# Tuning a minibinder against a DUF3396 protein

The target is a DUF3396 domain-containing protein from Burkholderiales.

Target sequence: MDKLIVTRLLELVEPLVALSISHLTATTRQKLANDDLSVNVYPNDHGGFVYVGAPPYTVPAENDMATIFEAARLAGIVWLKFDSDAAIVDGLPIFEETDPL

Starting minibinder: GKIIRDDGKWVYIEDPTNEEAIEVSKEILEDLKEQYKKTGSERTKELIELVEALISLLSSGEITLTELFYVPDAPNGGPSLVFKFELASSSHQ

Predicted starting complex, target first:
């Protein structure tokens, strides 16, 4: 096996971070599931993929998503995966299922 | 494993067998080659080389794929590919 090939694979993969859906308010979770977010989403049964992209960056109208997008942009992340089984990230707000905006 | 296709807009696979991973990767490769014929994009060419390497490593059994997400036409233009893999020797753990 050529370790150079493995290294090239790692360098070419676009950055994605998986986040718990608990970092989104109940309202934003509904928008994600219904493809009603202010940004591009690819929904699935357990959350969905959200494109953060590259310049020019879109600022989400949803305040919780906007906070996550700012952090992702600073970290160089291109894709977010929201998933009910994904980890909680320290430092990001957490919302219970019944929490309002 | 789980394979989702949404009418040419994106493909997602989760925990596929190597045969499933190779099949999906070959579909992605053909789409990328078709896009490259139309655009000549250097990024698309890099993705073709990446997917060819991926297929080779899957076929030899050197890696297993745990997740793959492909969007042929991402919002800021062009194809976008994300995947996660494990080295075969790590599967003993």
């Amino acid at each position: 096996m050529d370790k150079l090939i493995v290294t090239r694979l790692l360098e070419l993969v676009e950055p994605l971070v998986a986040l718990s859906i608990s970092h989104l308010t109940a309202t934003t979770r509904q928008k994600l599931a219904n493809d009603d977010l202010s940004v591009n989403v690819y929904p699935n049964d357990h959350g969905g993929f959200v494109y953060v992209g590259a310049p020019p960056y879109t600022v989400p109208a949803e305040n919780d998503m906007a906070t996550i997008f700012e952090a992702a942009r600073l970290a160089g992340i291109v894709w977010l995966k929201f998933d009910s089984d994904a980890a909680i990230v320290d430092g990001l707000p957490i919302f219970e299922e019944t929490d309002p905006l | 494993g789980k394979i989702i296709r949404d009418d040419g807009k994106w493909v997602y696979i989760e925990d596929p067998t190597n045969e499933e991973a190779i099949e999906v990767s070959k579909e992605i490769l053909e789409d990328l080659k078709e896009q490259y014929k139309k655009t000549g994009s250097e990024r698309t060419k890099e993705l073709i080389e990446l997917v060819e390497a991926l297929i080779s490593l899957l076929s030899s059994g050197e890696i297993t794929l745990t997740e793959l997400f492909y969007v042929p036409d991402a919002p800021n233009g062009g194809p976008s590919l994300v995947f996660k893999f494990e080295l075969a020797s790590s599967s003993h753990q």

All structures and effects here are computed rather than measured, with each outcome drawn from a comparison of predicted interfaces.

## 1. E46→L

E46→L is predicted to be damaging. Binder E46, in helix 2, only grazes target L12. Leucine might seem a natural partner for that nonpolar side chain, but the variant cannot be placed reliably on the target, which so faint a contact does not explain. The starting design remains the running best.

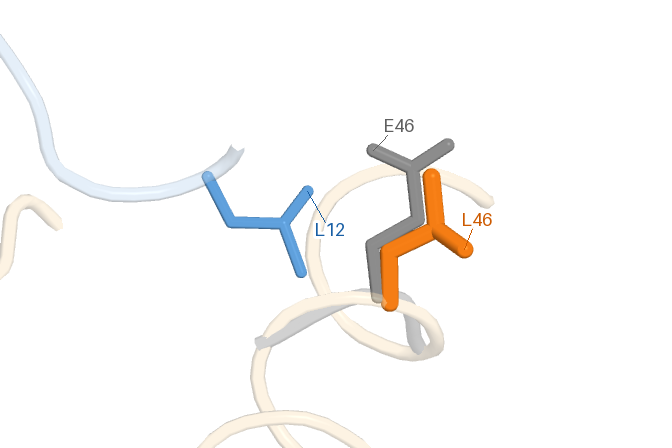
E46→L near target L12, with the variant laid onto the earlier pose, the old side chain in gray, the new one in orange and the target in blue. Each close-up shows one of several predicted models, with close polar atoms joined by dashes; the text goes by what most predictions agree on, which may be fewer bonds.

## 2. W10→M/E46→L/F69→L

With W10→M/E46→L/F69→L, predicted binding is improved. In binder strand 2, W10 rests against target Y42, while the flexible methionine reaches both Y42 and F49. In strand 3, leucine at 69 gives up target Y42 but keeps F49 and W79. Binder L46 only brushes target L12.

Elsewhere, target K81 now packs against binder Y12 instead of E67 and gains a salt bridge to binder E14, while binder K2 loses its bridge to target D45. Slimmer side chains may fit this aromatic patch better, though neither is tested alone. All three mutations enter the running best.

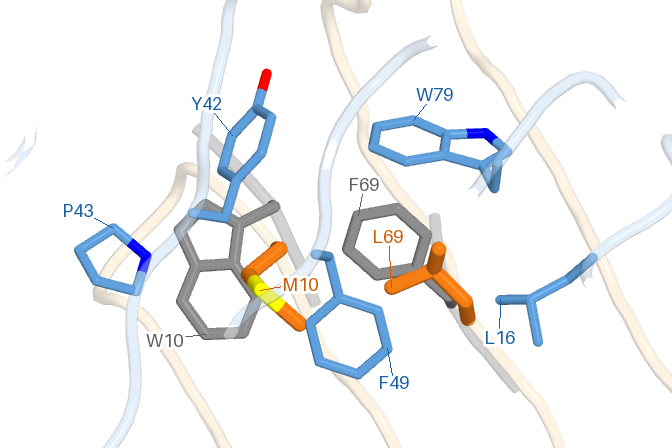
F69→L and W10→M among target L16, Y42, P43, F49 and W79.

## 3. K9→I/Y12→Q/E67→Y

K9→I/Y12→Q/E67→Y underperforms in silico. Binder I9 makes firmer contact with target Y42 than the lysine does. Glutamine at 12 still touches target F49 and hydrogen-bonds to target K81, but no longer packs along that lysine. Tyrosine at 67 trades a salt bridge to the same lysine for contact with target L16. A looser hold on target K81 plausibly outweighs the new packing.

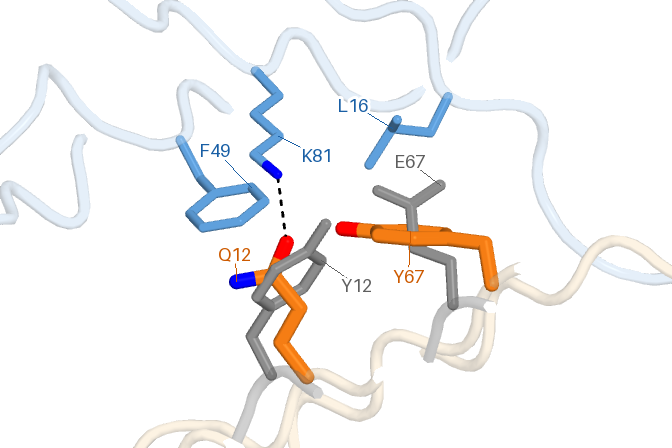
Y12→Q and E67→Y beside target L16, F49 and K81.

## 4. L46→K

L46→K leaves predicted binding essentially unchanged. The leucine's glancing contact with target L12 disappears, and the lysine finds no lasting partner. This suggests that leucine itself contributes little to the gain in variant 2. The running best keeps L46.

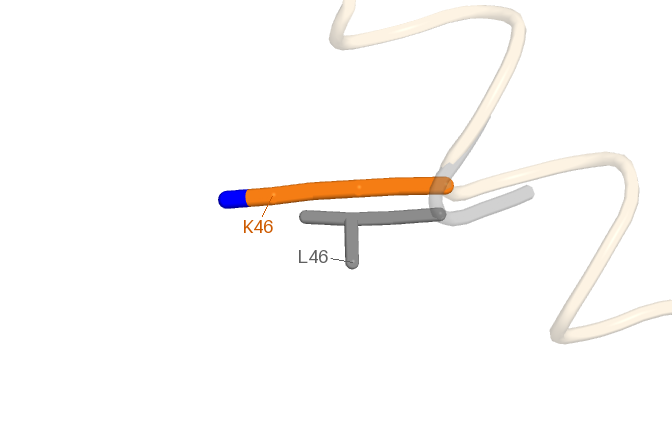
L46→K, with no target residue close enough to draw.

## 5. L50→V/S80→F/V82→N

L50→V/S80→F/V82→N is a far poorer predicted binder. In the running best, L50 of helix 2 lies against target L9 and L12. In strand 4, binder S80 hydrogen-bonds to target E14 and W79, and binder V82 nestles against target E14, L16 and W79.

The variant has no dependable pose. Shortening the leucine, replacing the hydroxyl with a large ring and putting an amide against nonpolar residues could each contribute.

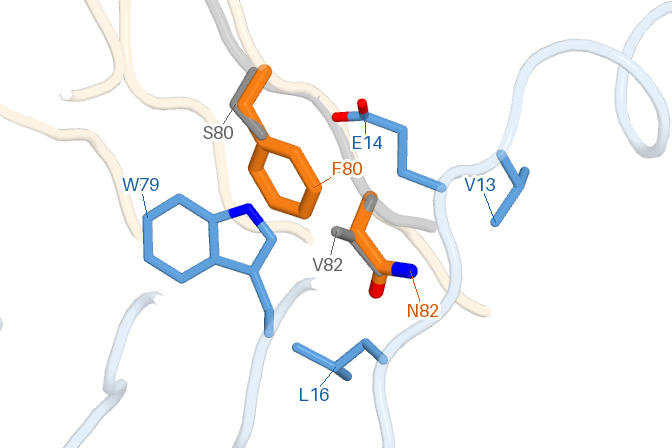
V82→N and S80→F with target V13, E14, L16 and W79.

## 6. M10→W/Q35→E/P75→G

M10→W/Q35→E/P75→G is predicted to destabilize the complex. The restored tryptophan touches target Y42 and P43 but misses F49. In a binder loop, P75 sits against target N40 and Y51, which glycine hardly reaches. Binder position 35 has no steady contact either way.

The pose shifts: binder K2 regains target D45, Y12 switches from target K81 to N44, and binder E14 loses its salt bridge to target K81. Reduced contact with the aromatic patch and that lysine may explain the decline.

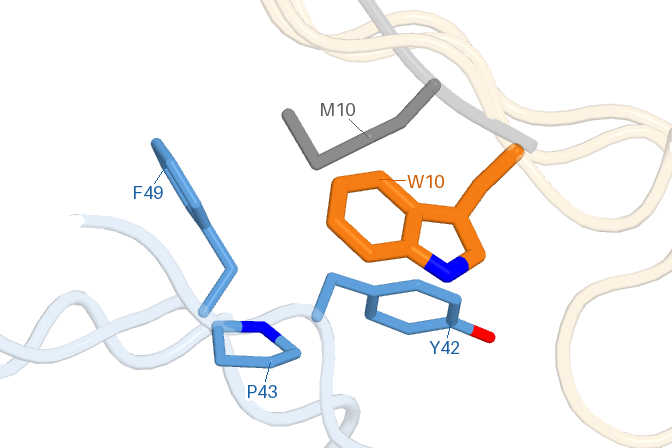
M10→W next to target Y42, P43 and F49.

## 7. E14→R/A74→K/L81→Y

E14→R/A74→K/L81→Y is predicted to be tolerated, with no clear gain. Binder R14 meets target H46 and pairs with target D83, but brings a like charge near target K81. Binder K74 adds a salt bridge to target E14 and packing against target Y51 and W79. Binder position 81 loses its backbone hydrogen bond to target E14.

As the pose shifts, binder K9 picks up target D35 and the V41 backbone, binder Y12 leaves target K81 for N44, and binder M10 loses target F49. Gains and losses appear to cancel, and the running best stands.

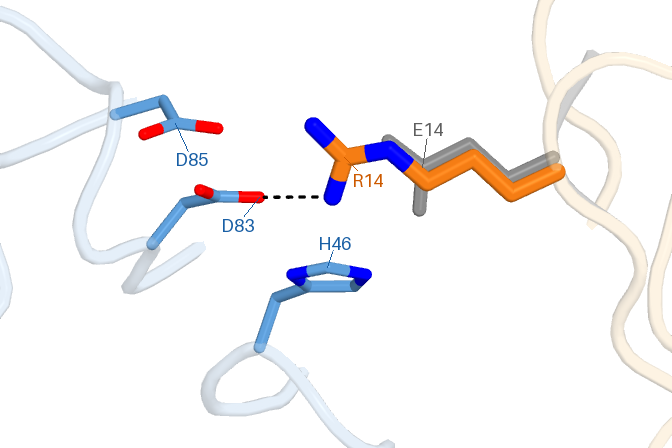
E14→R near target H46, D83 and D85, with the old binder laid onto the new pose.

## 8. I28→V

I28→V outperforms the running best in silico and is carried forward. Neither side chain at this helix 1 position makes steady target contact, and the only other change is that binder F83 loses target L9. The contacts do not explain the gain, although a subtle adjustment within the binder is possible.

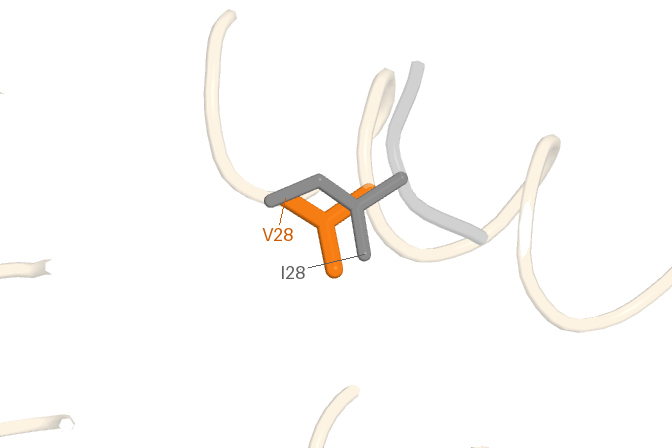
I28→V, with no target residue near enough to show.

## 9. F83→L

Predicted binding is reduced by F83→L. In binder strand 4, phenylalanine only skims target V13, whereas leucine settles against it. That closer contact does not account for the loss, a reminder that added packing need not improve a design.

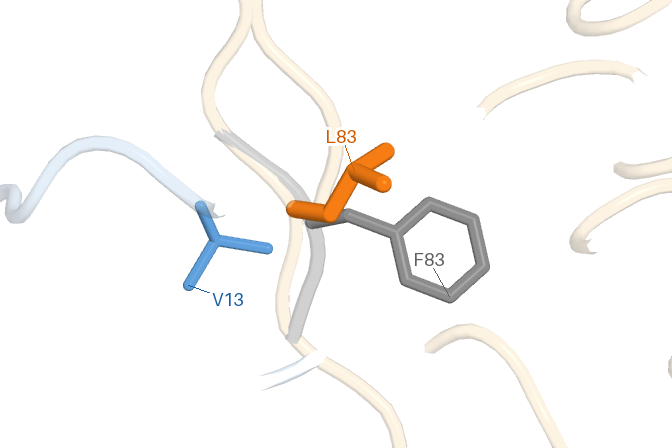
F83→L beside target V13.

## 10. K84→Y

K84→Y is predicted to be strongly damaging. Both residues hydrogen-bond from binder strand 4 to the backbone of target L16, so the contacts leave the drop unexplained. Lysine's charge or flexibility may matter.

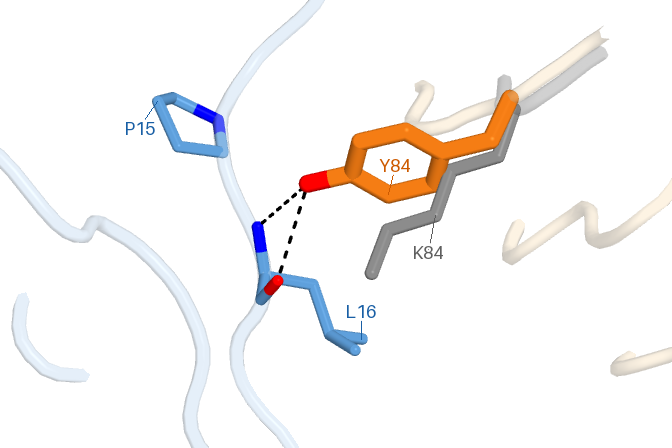
K84→Y alongside target P15 and L16.

## 11. S80→E

S80→E sharply reduces predicted binding. Glutamate still leans on target W79, but loses the serine's hydrogen bonds to target E14 and W79. It also places a negative charge near target E14, probably turning a favorable pairing into repulsion.

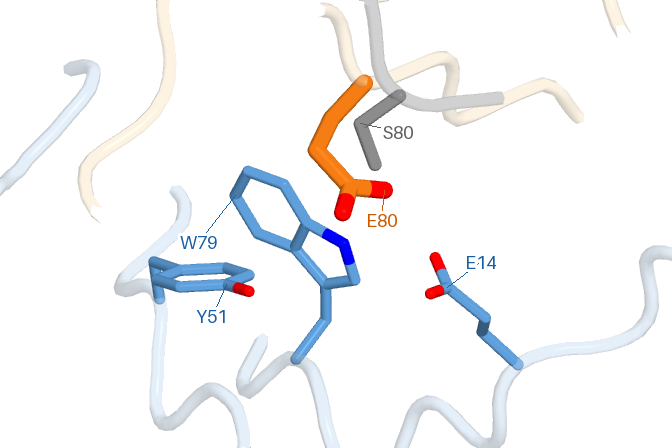
S80→E with target E14, Y51 and W79.

## 12. E49→L/D73→E/F83→L

For E49→L/D73→E/F83→L, predicted binding is about the same. Binder position 49 has no lasting target partner before or after, and either acid at 73 just grazes target Y42. Binder L83 again packs against target V13. Since F83→L is unfavorable alone, its companions may compensate, though the contacts do not show how. None is kept.

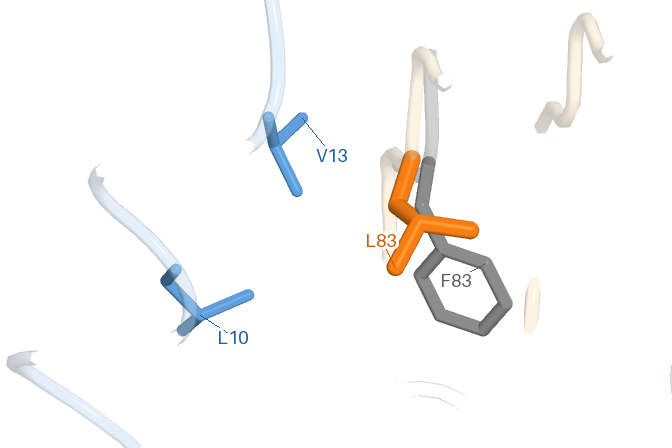
F83→L near target L10 and V13.

## 13. L50→F/V71→L/P75→Y

L50→F/V71→L/P75→Y underperforms by a wide margin in silico. Each mutation enlarges a binder residue already in contact: L50 with target L9, V71 with target Y42 and W79, and P75 with target N40 and Y51. No reliable pose emerges, perhaps because at least one site lacks room for the added bulk.

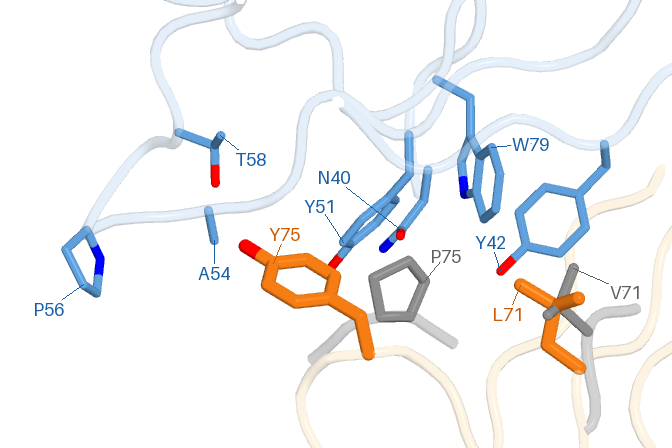
P75→Y and V71→L amid target residues including N40, Y42, Y51 and W79.

## 14. S80→L

S80→L is predicted to destabilize the complex severely. Leucine's side chain cannot reproduce the serine's hydrogen bonds to target E14 and W79, and the binder's placement becomes uncertain. Because leucine is neutral, repulsion cannot be the whole story here. The glutamate, leucine and phenylalanine variants all fit a need for a small hydrogen-bonding residue.

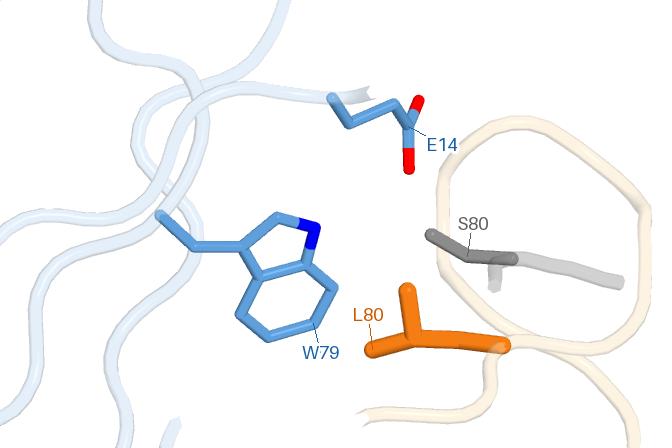
S80→L beside target E14 and W79.

## 15. L69→V/P75→T/N76→W

L69→V/P75→T/N76→W gives a much poorer predicted binder. In the running best, L69 reaches target L16, F49 and W79, P75 covers target N40 and Y51, and N76 both touches and hydrogen-bonds to target Y51. The variant has no trustworthy pose to inspect. Valine may be too short, or the loop may suffer from losing proline's rigidity and gaining a bulky indole.

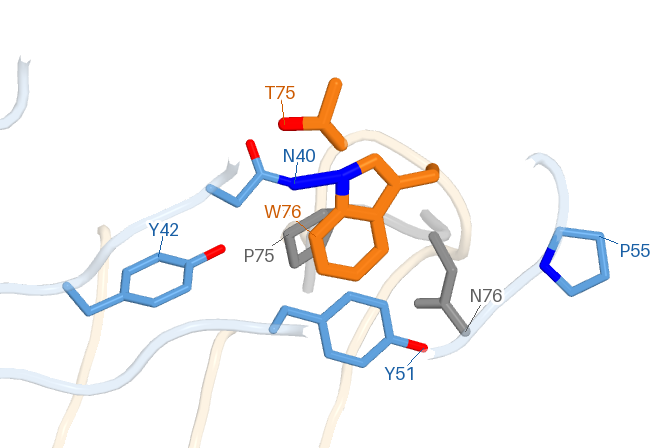
N76→W and P75→T with target N40, Y42, Y51 and P55.

## 16. K2→R/K26→R/D73→K

K2→R/K26→R/D73→K is predicted to be advantageous and becomes the running best. In binder strand 1, K2 scarcely reaches target D83, while arginine lies against target H46 and forms salt bridges with target D83 and D85. Its broad, positively charged guanidinium group suits neighboring acids.

Binder position 26 still lacks a steady partner, position 73 still brushes target Y42, and binder L46 gains contact with target L9. The new R2 contacts are a plausible explanation, but no variant isolates them.

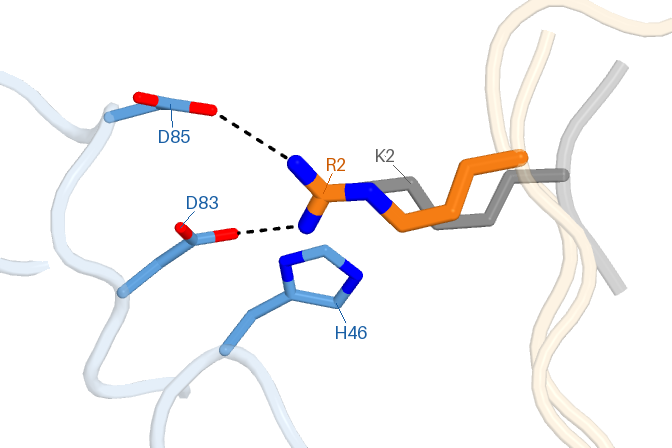
K2→R with target H46, D83 and D85.

## 17. L47→W/N76→F/F85→L

With L47→W/N76→F/F85→L, predicted binding is greatly reduced. Tryptophan in binder helix 2 keeps target L12 and adds V13, and phenylalanine at 76 stays against target Y51. Binder R43 and V82 also gain contacts with target E14, the former a salt bridge.

However, leucine at 85 loses the phenylalanine's contact with target L10, as does binder L50. Uncovering this nonpolar part of the target helix may cost more than the additions return, though any of the mutations could be responsible.

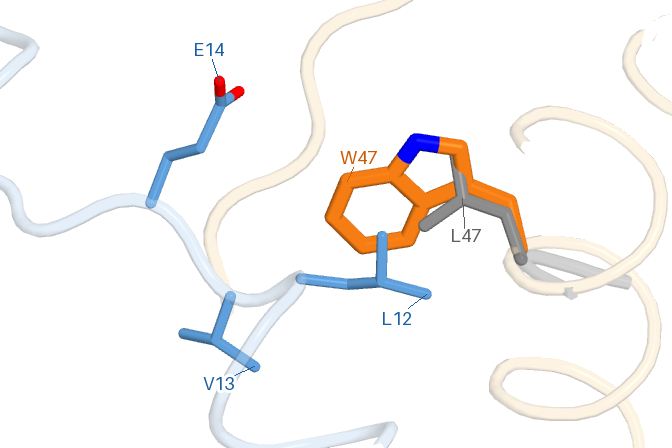
L47→W near target L12, V13 and E14.

## What this target wants

The overall best is variant 16, carrying K2→R/W10→M/K26→R/I28→V/E46→L/F69→L/D73→K relative to the start. It is a far better predicted binder than the starting design, with a confidently modelled interface.

Final sequence: GRIIRDDGKMVYIEDPTNEEAIEVSREVLEDLKEQYKKTGSERTKLLIELVEALISLLSSGEITLTELLYVPKAPNGGPSLVFKFELASSSHQ

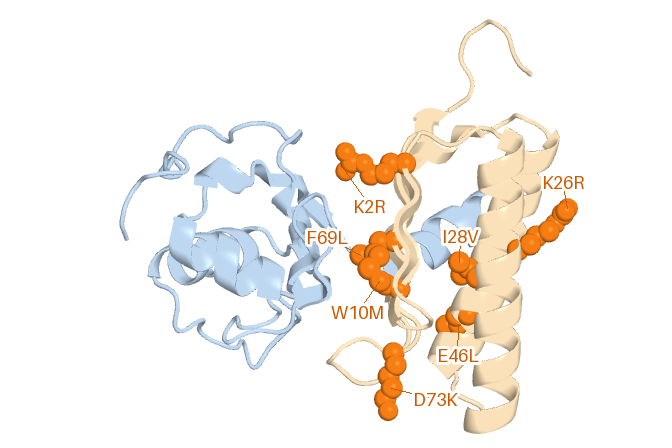
The final complex, with the target in pale blue, the binder in pale orange and side chains that differ from the start as orange spheres.

The predictions favor medium-sized nonpolar side chains, binder M10, L69, V71 and V82, over the surface formed by target L16, Y42, F49 and W79. Binder P75 and N76 extend that coverage to target Y51. Along the target helix, hydrophobic binder L47, L50 and F85 cover target L9, L10 and L12, while binder position 46 also accepts lysine.

The clearest polar preference is a small hydrogen-bonding serine at binder position 80, facing target E14 and W79. Nearby, binder L81 and K84 hydrogen-bond to the target backbone. The favored designs also match charges, surrounding target K81 with binder Y12, E14 and E67, and in the best case offering binder R2 to target D83 and D85.

The predictions argue against larger or acidic residues at binder position 80, tyrosine at 84, and F83→L on its own. More tentatively, since the evidence comes from combined mutations, they disfavor replacing binder P75 or L50, or giving up contacts with target K81 or L10 without compensation.